The target is the antitoxin subunit of a toxin-antitoxin system from Mycobacterium sp.

Target sequence: MTRSAQDRLTDIQSAIARVYGYRPSLQGEHSEMAVSAILREIGIIGEAVNALPESVIAKRPEIAWRQIAAMRNFLIHEYFNINEAVVEDVIANDLDPLSVAINALLDLS

Starting nanobody, numbered sequentially along the chain: QVQLQESGGGLVQAGGSLRLSCAASGSVLSFYRMTWYRQAPGKQREWVATMISNGTTNYASSVEGRFTLSRDNAKNTVYLQMNSLKPEDTAVYYCNLRDDLRLYWGQGTQVTVSS

Co-folded model of the target and the binder:
């Protein structure tokens, strides 16, 4: 695996970790700020995924790489009200599986 | 254009069961992702359960073990089997279908669980 690919995988890992760090703030008075911060991280994840070589993403074909890369723009354009429910869906169904895959890819280095 | 129709809601006593259906109309060959949300009066919308295109399912902790997703691709329909219903499950249930970068929403079906 190239150093550039390792850097992109590490960027994704760090961004997911920041999403997990913001998640408790989805409850309470700062929920709008937490949603905005998570959307920013989803954008960072998307940019890093776009920079990954095909040889790397092909090792984890169970991940919807193209959809994850487009996730921020998708959420902004298609959801009328991005809130806690949408964020929980994305974490459970996109980010949790992605985290497992990213960690596995980094362990192969 | 794809439209979604929920059905199967109703009034049921606590401990009972209901099966909700979300049928897609129009030309949809496969689903990428199907999600159920619910909204109780005066509360924010809550994520309930999601099935992605490979059949993997995930559930909110409040319903895990009680609710089960399934689908019939030939009918473009996803089902939510709701068992061991509780009064706090009372809500309007909405299905949402996502294919690639497009979303489709249903109009909702009422589920009322009496104590």
């Amino acid at each position: 695996m190239t150093r550039s690919a390792q850097d992109r995988l590490t960027d994704i890992q760090s961004a997911i970790a920041r999403v997990y760090g913001y998640r408790p703030s989805l409850q309470g008075e700062h929920s709008e700020m937490a949603v905005s911060a998570i959307l920013r991280e989803i954008g960072i994840i998307g940019e890093a995924v776009n920079a990954l070589p095909e040889s790397v993403i092909a090792k984890r074909p169970e991940i919807a790489w193209r959809q994850i890369a487009a996730m921020r723009n998708f959420l902004i354009h298609e959801y009328f009200n991005i809130n806690e429910a949408v964020v929980e869906d994305v974490i459970a169904n996109d980010l949790d599986p992605l985290s497992v895959a990213i960690n596995a890819l980094l362990d192969l280095s | 254009q794809v439209q979604l129709q929920e059905s199967g809601g109703g009034l049921v006593q606590a401990g009972g069961s209901l099966r909700l259906s979300c049928a897609a109309s129009g030309s949809v060959l496969s689903f990428y992702r199907m999600t159920w949300y619910r909204q109780a009066p005066g509360k924010q919308r809550e994520w309930v359960a999601t099935m992605i295109s490979n059949g993997t399912t995930n559930y909110a902790s409040s319903v895990e073990g009680r609710f089960t997703l399934s689908r019939d691709n030939a009918k473009n329909t996803v089902y939510l089997q709701m068992n061991s219903l509780k009064p706090e499950d009372t809500a309007v249930y909405y299905c949402n279908l996502r294919d690639d970068l497009r979303l489709y929403w249903g109009q909702g079906t009422q589920v009322t669980v009496s104590s």

All structures and binding effects described here are computed predictions, not measurements.

The first mutant is Y32K/R33E, in CDR1. The binder's Tyr32 rests against target Ala64 and Gln67, and its Arg33 forms salt bridges with target Asp89 and Asp94. According to the structural model, the pair greatly decreases binding. No reliable complex emerges, plausibly because glutamate brings negative charge up to two carboxylates.

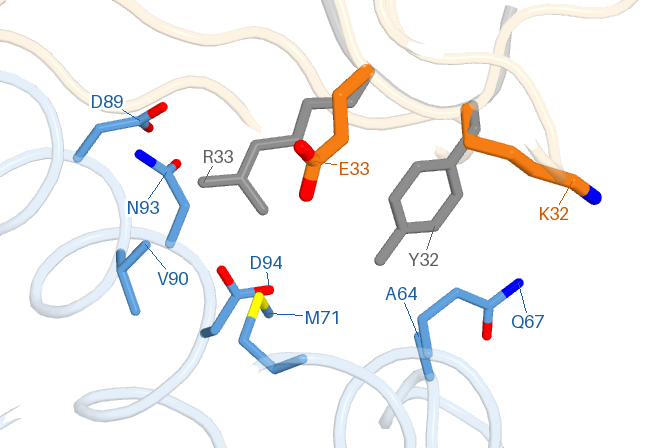
R33E and Y32K laid onto the parent's pose near target Gln67, Asp89 and Asp94, with old side chains gray, new ones orange and target residues blue. Here and below, any dashes link polar atoms that lie close in one sampled model; the text goes by what most predictions agree on, which may be fewer bonds.

Y32W/L103S alters the same tyrosine along with CDR3 Leu103, which lies against target Glu78 and Tyr79. Introduced into this binder, the pair is a predicted setback, and the docking is uncertain. Serine probably gives up useful nonpolar surface, although the bulkier tryptophan could also be responsible.

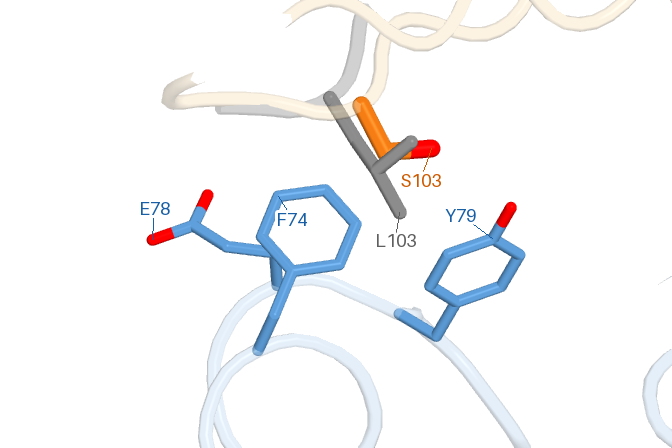
L103S beside target Phe74, Glu78 and Tyr79.

T35K/R98W replaces the binder's Thr35, hydrogen-bonded to target Asp89, and Arg98, which leans on target Phe74. Scoring places its predicted binding below the parent sequence. The model finds no dependable arrangement. Lysine complements aspartate in charge but may be too long for the threonine's place.

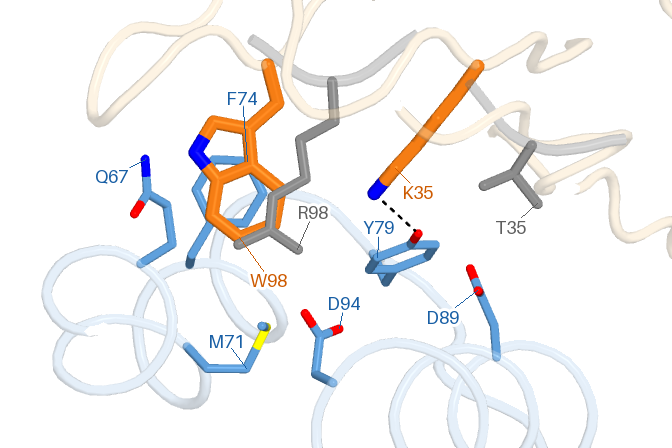
R98W and T35K with target Met71, Phe74 and Asp89.

R98W/L101D/L103I combines the tryptophan with changes at binder Leu101, which grazes target Phe74 and Glu78, and Leu103, next to Glu78 and Tyr79. The computed result is a gain in affinity, and this mutant becomes the parent sequence. Trp98 spreads across target Met71, Phe74 and Leu75, Ile103 adds Phe74 to its neighbours, and Asp101 remains peripheral. The binder's Tyr32 also reaches target Met71 and hydrogen-bonds to Asp94. Better coverage of a hydrophobic patch is the likely explanation, which casts suspicion on T35K in the previous mutant.

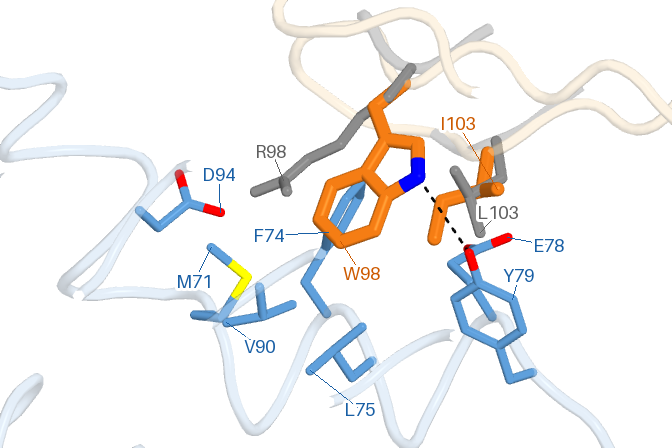
R98W and L103I among target Met71, Phe74, Leu75, Glu78 and Tyr79.

R33S/I103L removes the arginine that pairs with target Asp89 and Asp94, and restores leucine where Ile103 meets target Phe74, Glu78 and Tyr79. In the prediction, it performs far worse than the parent sequence and has no credible binding mode. Since leucine served in the starting binder, the missing salt bridges are the likelier cause.

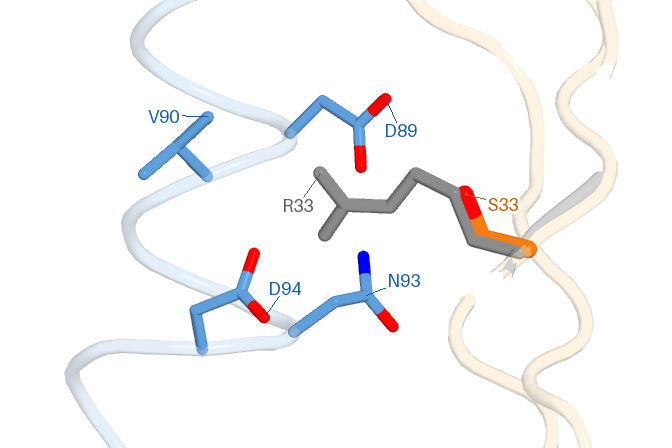
R33S laid onto the parent's pose near target Asp89 and Asp94.

Y32F/D99S takes the hydroxyl from Tyr32, which touches target Ala64, Gln67 and Met71 and bonds to Asp94, and shortens Asp99, at the fringe of target Phe74. According to the model, binding decreases. Phe32 keeps only Gln67, while Ser99 stays marginal. The lost contacts may matter in this setting, but Asp99 could equally be helping to shape CDR3.

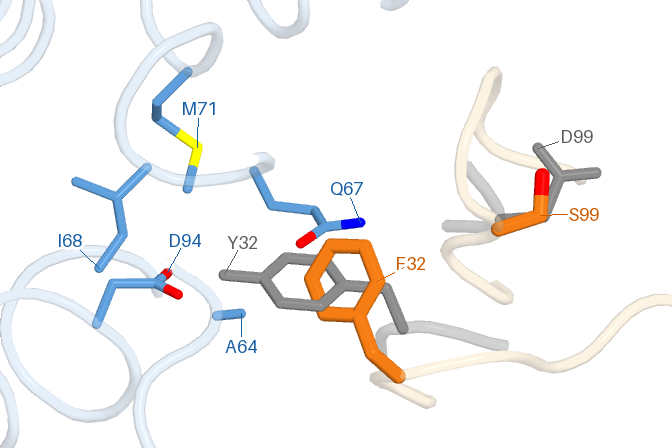
Y32F and D99S with target Ala64, Gln67, Met71 and Asp94.

Y32A/I52S/I103N removes that tyrosine's ring and makes two isoleucines polar: Ile52 in CDR2, which brushes target Asn93, and Ile103, against target Phe74, Glu78 and Tyr79. The combination is a predicted setback. Ala32 makes no lasting contact, Ser52 still only brushes Asn93, and Asn103 loses Tyr79. Reduced packing at positions 32 and 103 probably contributes.

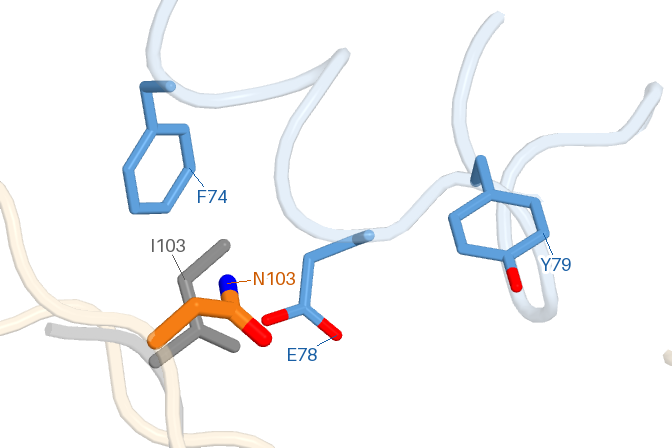
I103N beside target Phe74, Glu78 and Tyr79.

R33P/I52L exchanges the arginine bridging target Asp89 and Asp94 and the isoleucine skimming Asn93. Its modelled binding ranks below the parent sequence. The nanobody docks differently, with both Pro33 and Leu52 against target Phe74, suggesting that the salt bridges help set its orientation.

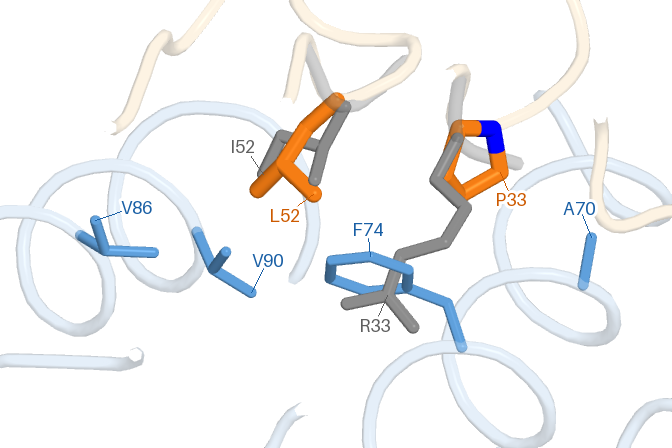
R33P and I52L near target Ala70, Phe74, Val86 and Val90, with the parent laid onto the new pose.

Y32H/W98F/D101N shrinks two aromatics, Tyr32 by target Ala64, Gln67, Met71 and Asp94, and Trp98 on target Met71, Phe74 and Leu75. It also neutralizes the binder's peripheral Asp101. The calculation gives a large loss in affinity, with no trustworthy complex. Phenylalanine may cover too little of the hydrophobic patch, though the three effects cannot be separated.

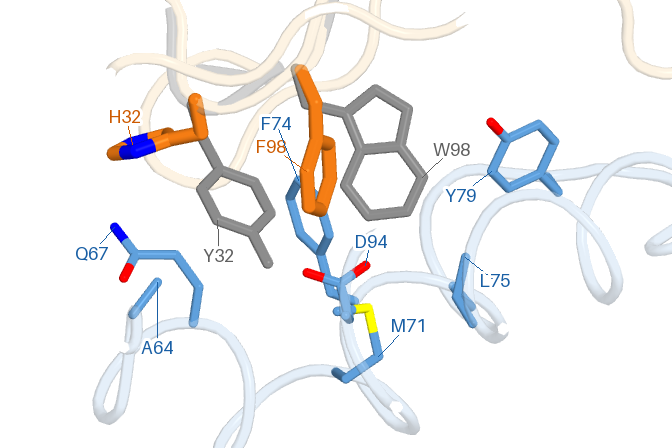
W98F and Y32H laid onto the parent's pose near target Gln67, Met71, Phe74 and Leu75.

I52R/D100Q changes Ile52, just within reach of target Asn93, and Asp100, salt-bridged to target Arg66. This mutant is predicted to perform on par with the parent sequence, which is retained. Arg52 bonds to the backbone of target Asn93 and pairs with Asp94, while binder Arg102 and Trp105 pick up target Glu78 and Val86, respectively. However, the Arg66 bridge disappears and binder Tyr32 leaves target Met71, so gains and losses may cancel.

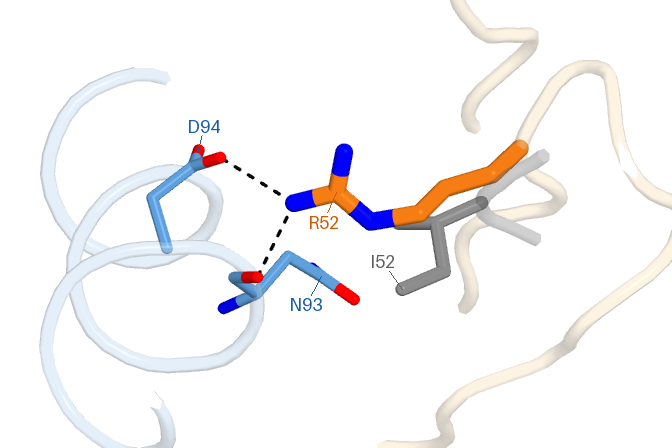
I52R with target Asn93 and Asp94.

I52L/I103E pairs a conservative substitution near target Asn93 with an acid in place of the isoleucine on target Phe74, Glu78 and Tyr79. According to the structural model, binding falls sharply, and the binder cannot be placed with any certainty. A carboxylate would be poorly suited to a site between aromatic rings and another glutamate.

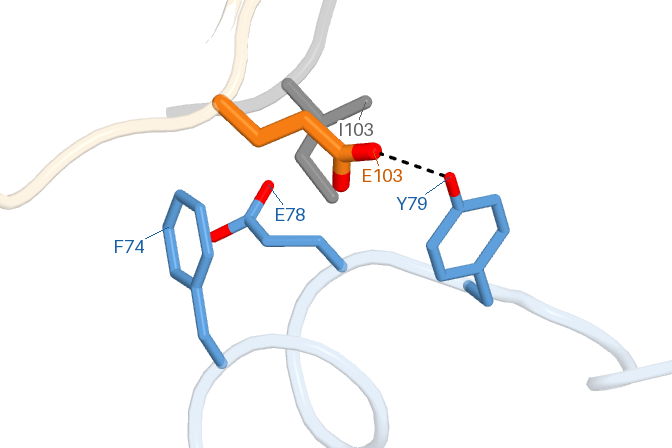
I103E beside target Phe74, Glu78 and Tyr79.

V28I/I52Q alters CDR1 Val28, which has no persistent target contact, and Ile52, at the edge of target Asn93. The pair is a predicted improvement and is carried forward. Ile28 remains off the interface, whereas Gln52 hydrogen-bonds to the backbone of target Asn93. Target Glu78 gains a salt bridge from binder Arg102 and a bond from the Ile103 backbone, although binder Tyr32 slips off target Met71. The added polar contacts plausibly account for the benefit.

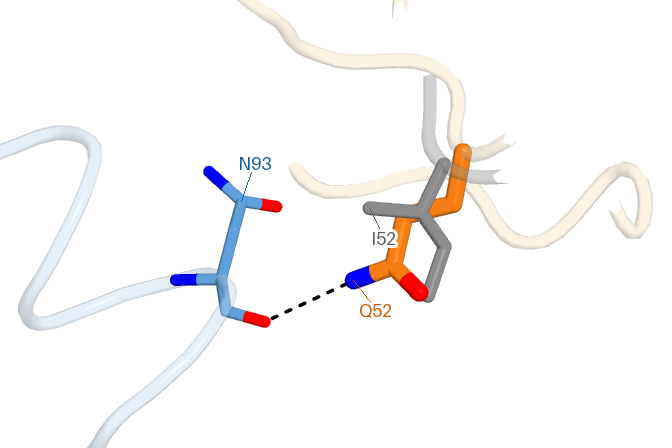
I52Q with target Asn93.

R33H/R102A removes two binder arginines, one paired with target Asp89 and Asp94 and the other with Glu78. Scoring puts its predicted affinity far below the parent sequence, and no convincing complex forms. Histidine is shorter and mostly uncharged, so neither it nor alanine is likely to satisfy these acids.

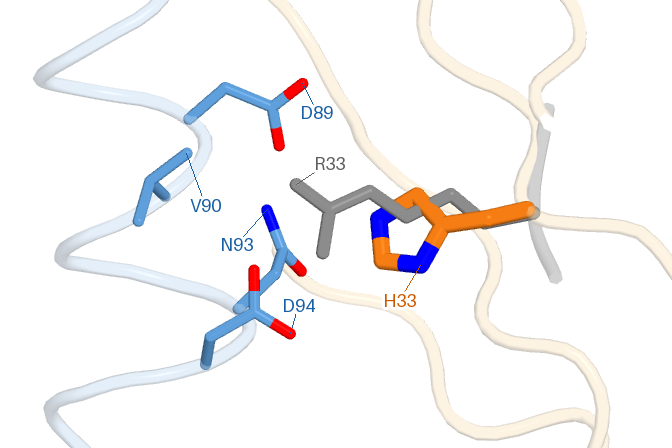
R33H laid onto the parent's pose near target Asp89 and Asp94.

D101V/I103M replaces Asp101, lightly touching target Phe74 and Glu78, and Ile103, which contacts Phe74, Glu78 and Tyr79. The model returns a gain in affinity, making this the parent sequence. Val101 stays at the rim. Met103 trades target Tyr79 for Ile82 and keeps the backbone bond to Glu78. Binder Trp98 extends to target Val86 and Val90 and binder Asn58 bonds to target Asn93, while binder Arg102 and Trp105 lose some packing. Flexible methionine may fit the nonpolar surface more closely, and valine removes a negative charge near target Glu78.

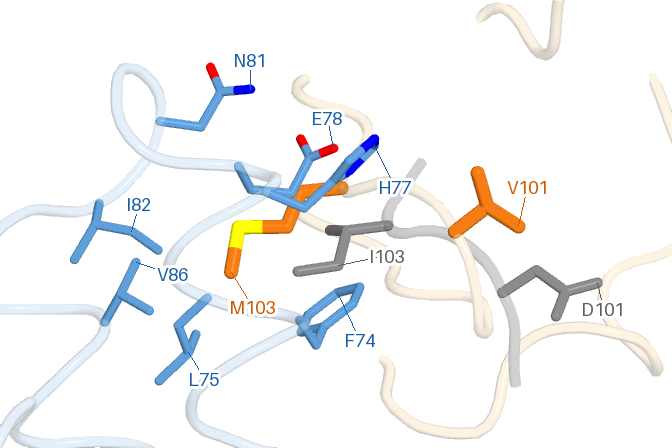
I103M and D101V with target Phe74, His77, Glu78 and Ile82.

R33S/D100M substitutes the arginine held by target Asp89 and Asp94, together with Asp100, which now only skirts target Phe74. It is predicted to perform far worse than the parent sequence, with no settled docking. Serine at position 33 has fared this way with two different partners, pointing again to the salt bridges.

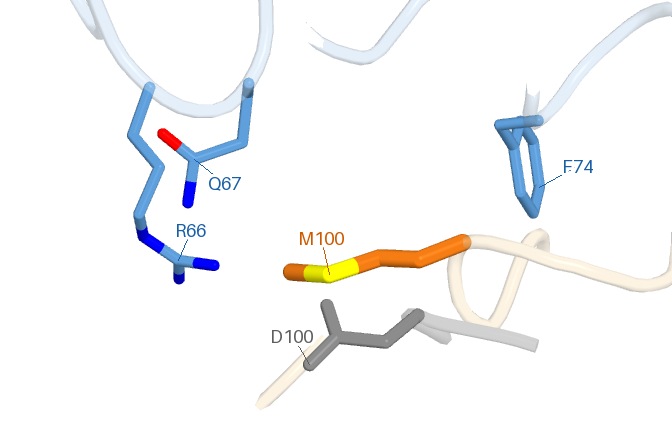
D100M laid onto the parent's pose near target Arg66, Gln67 and Phe74.

T35Y/N58G changes the threonine bonded to target Asp89 and CDR2 Asn58, which bonds to target Asn93 and the backbone of Ala92. According to the model, binding decreases greatly, and the complex is poorly defined. Tyrosine may crowd the space around Asp89, while glycine has no side chain to make the asparagine's bonds.

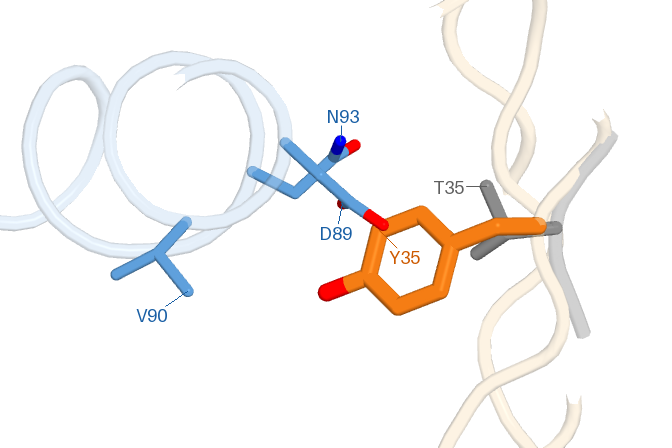
T35Y laid onto the parent's pose near target Asp89, Val90 and Asn93.

Y32F/T50Q alters Tyr32, by now only grazing target Phe74, and CDR2 Thr50, hydrogen-bonded to target Asp89 and Asn93. Introduced into this binder, the pair improves predicted binding and is kept. Phe32 rests on target Gln67, and Gln50 bonds to Asp89 while lying against Asn93. In the framework, Trp47 adds target Glu88 and Asn93, and Gln44 switches from target Glu84 to Gln27. Binder Thr35 and Gln52 lose their hydrogen bonds. The interface seems to resettle, and Y32F may be tolerable here because the tyrosine's bond to target Asp94 was already gone.

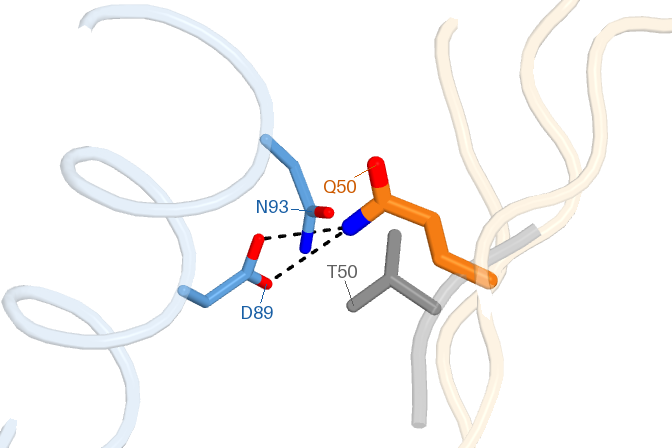
T50Q with target Asp89 and Asn93.

This last mutant is the best overall, with a confidently modelled interface and far better predicted binding than the starting nanobody. It carries V28I/Y32F/T50Q/I52Q/R98W/L101V/L103M.

Final sequence: QVQLQESGGGLVQAGGSLRLSCAASGSILSFFRMTWYRQAPGKQREWVAQMQSNGTTNYASSVEGRFTLSRDNAKNTVYLQMNSLKPEDTAVYYCNLWDDVRMYWGQGTQVTVSS

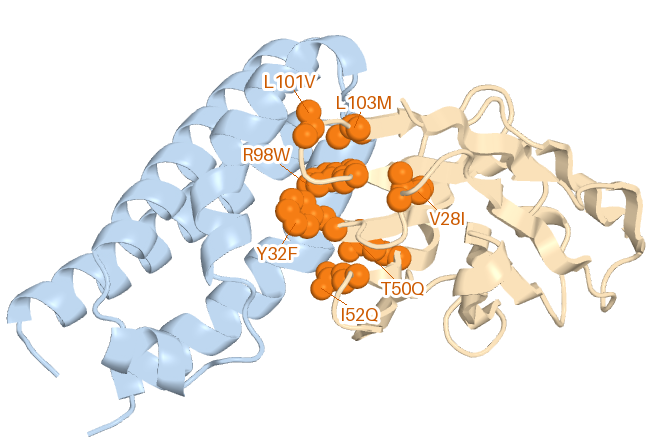
The final complex, with the target pale blue, the binder pale orange and side chains that differ from the start as orange spheres.

The predictions favor a binder that answers this largely helical surface with positive charge at its acids and large nonpolar side chains on its hydrophobic patch. Arg33 pairs with target Asp89 and Asp94, and every mutant lacking it ranks lower, while Arg102 meets target Glu78. Tryptophan at binder position 98 covers target Met71, Phe74, Leu75 and Val90. Position 103 suits a hydrophobic residue, with methionine reaching target Phe74, Ile82 and Val86 in the final model.

Around target Asp89 and Asn93, the models favor the binder's aromatic Tyr37 and Trp47 and its neutral polar Gln50 and Asn58. Phenylalanine or tyrosine serves at position 32, near target Gln67. Best avoided are the loss of Arg33, long or bulky residues at position 35, and small polar or acidic ones at 103. Because substitutions were always made in combination, these preferences are inferences from recurring patterns.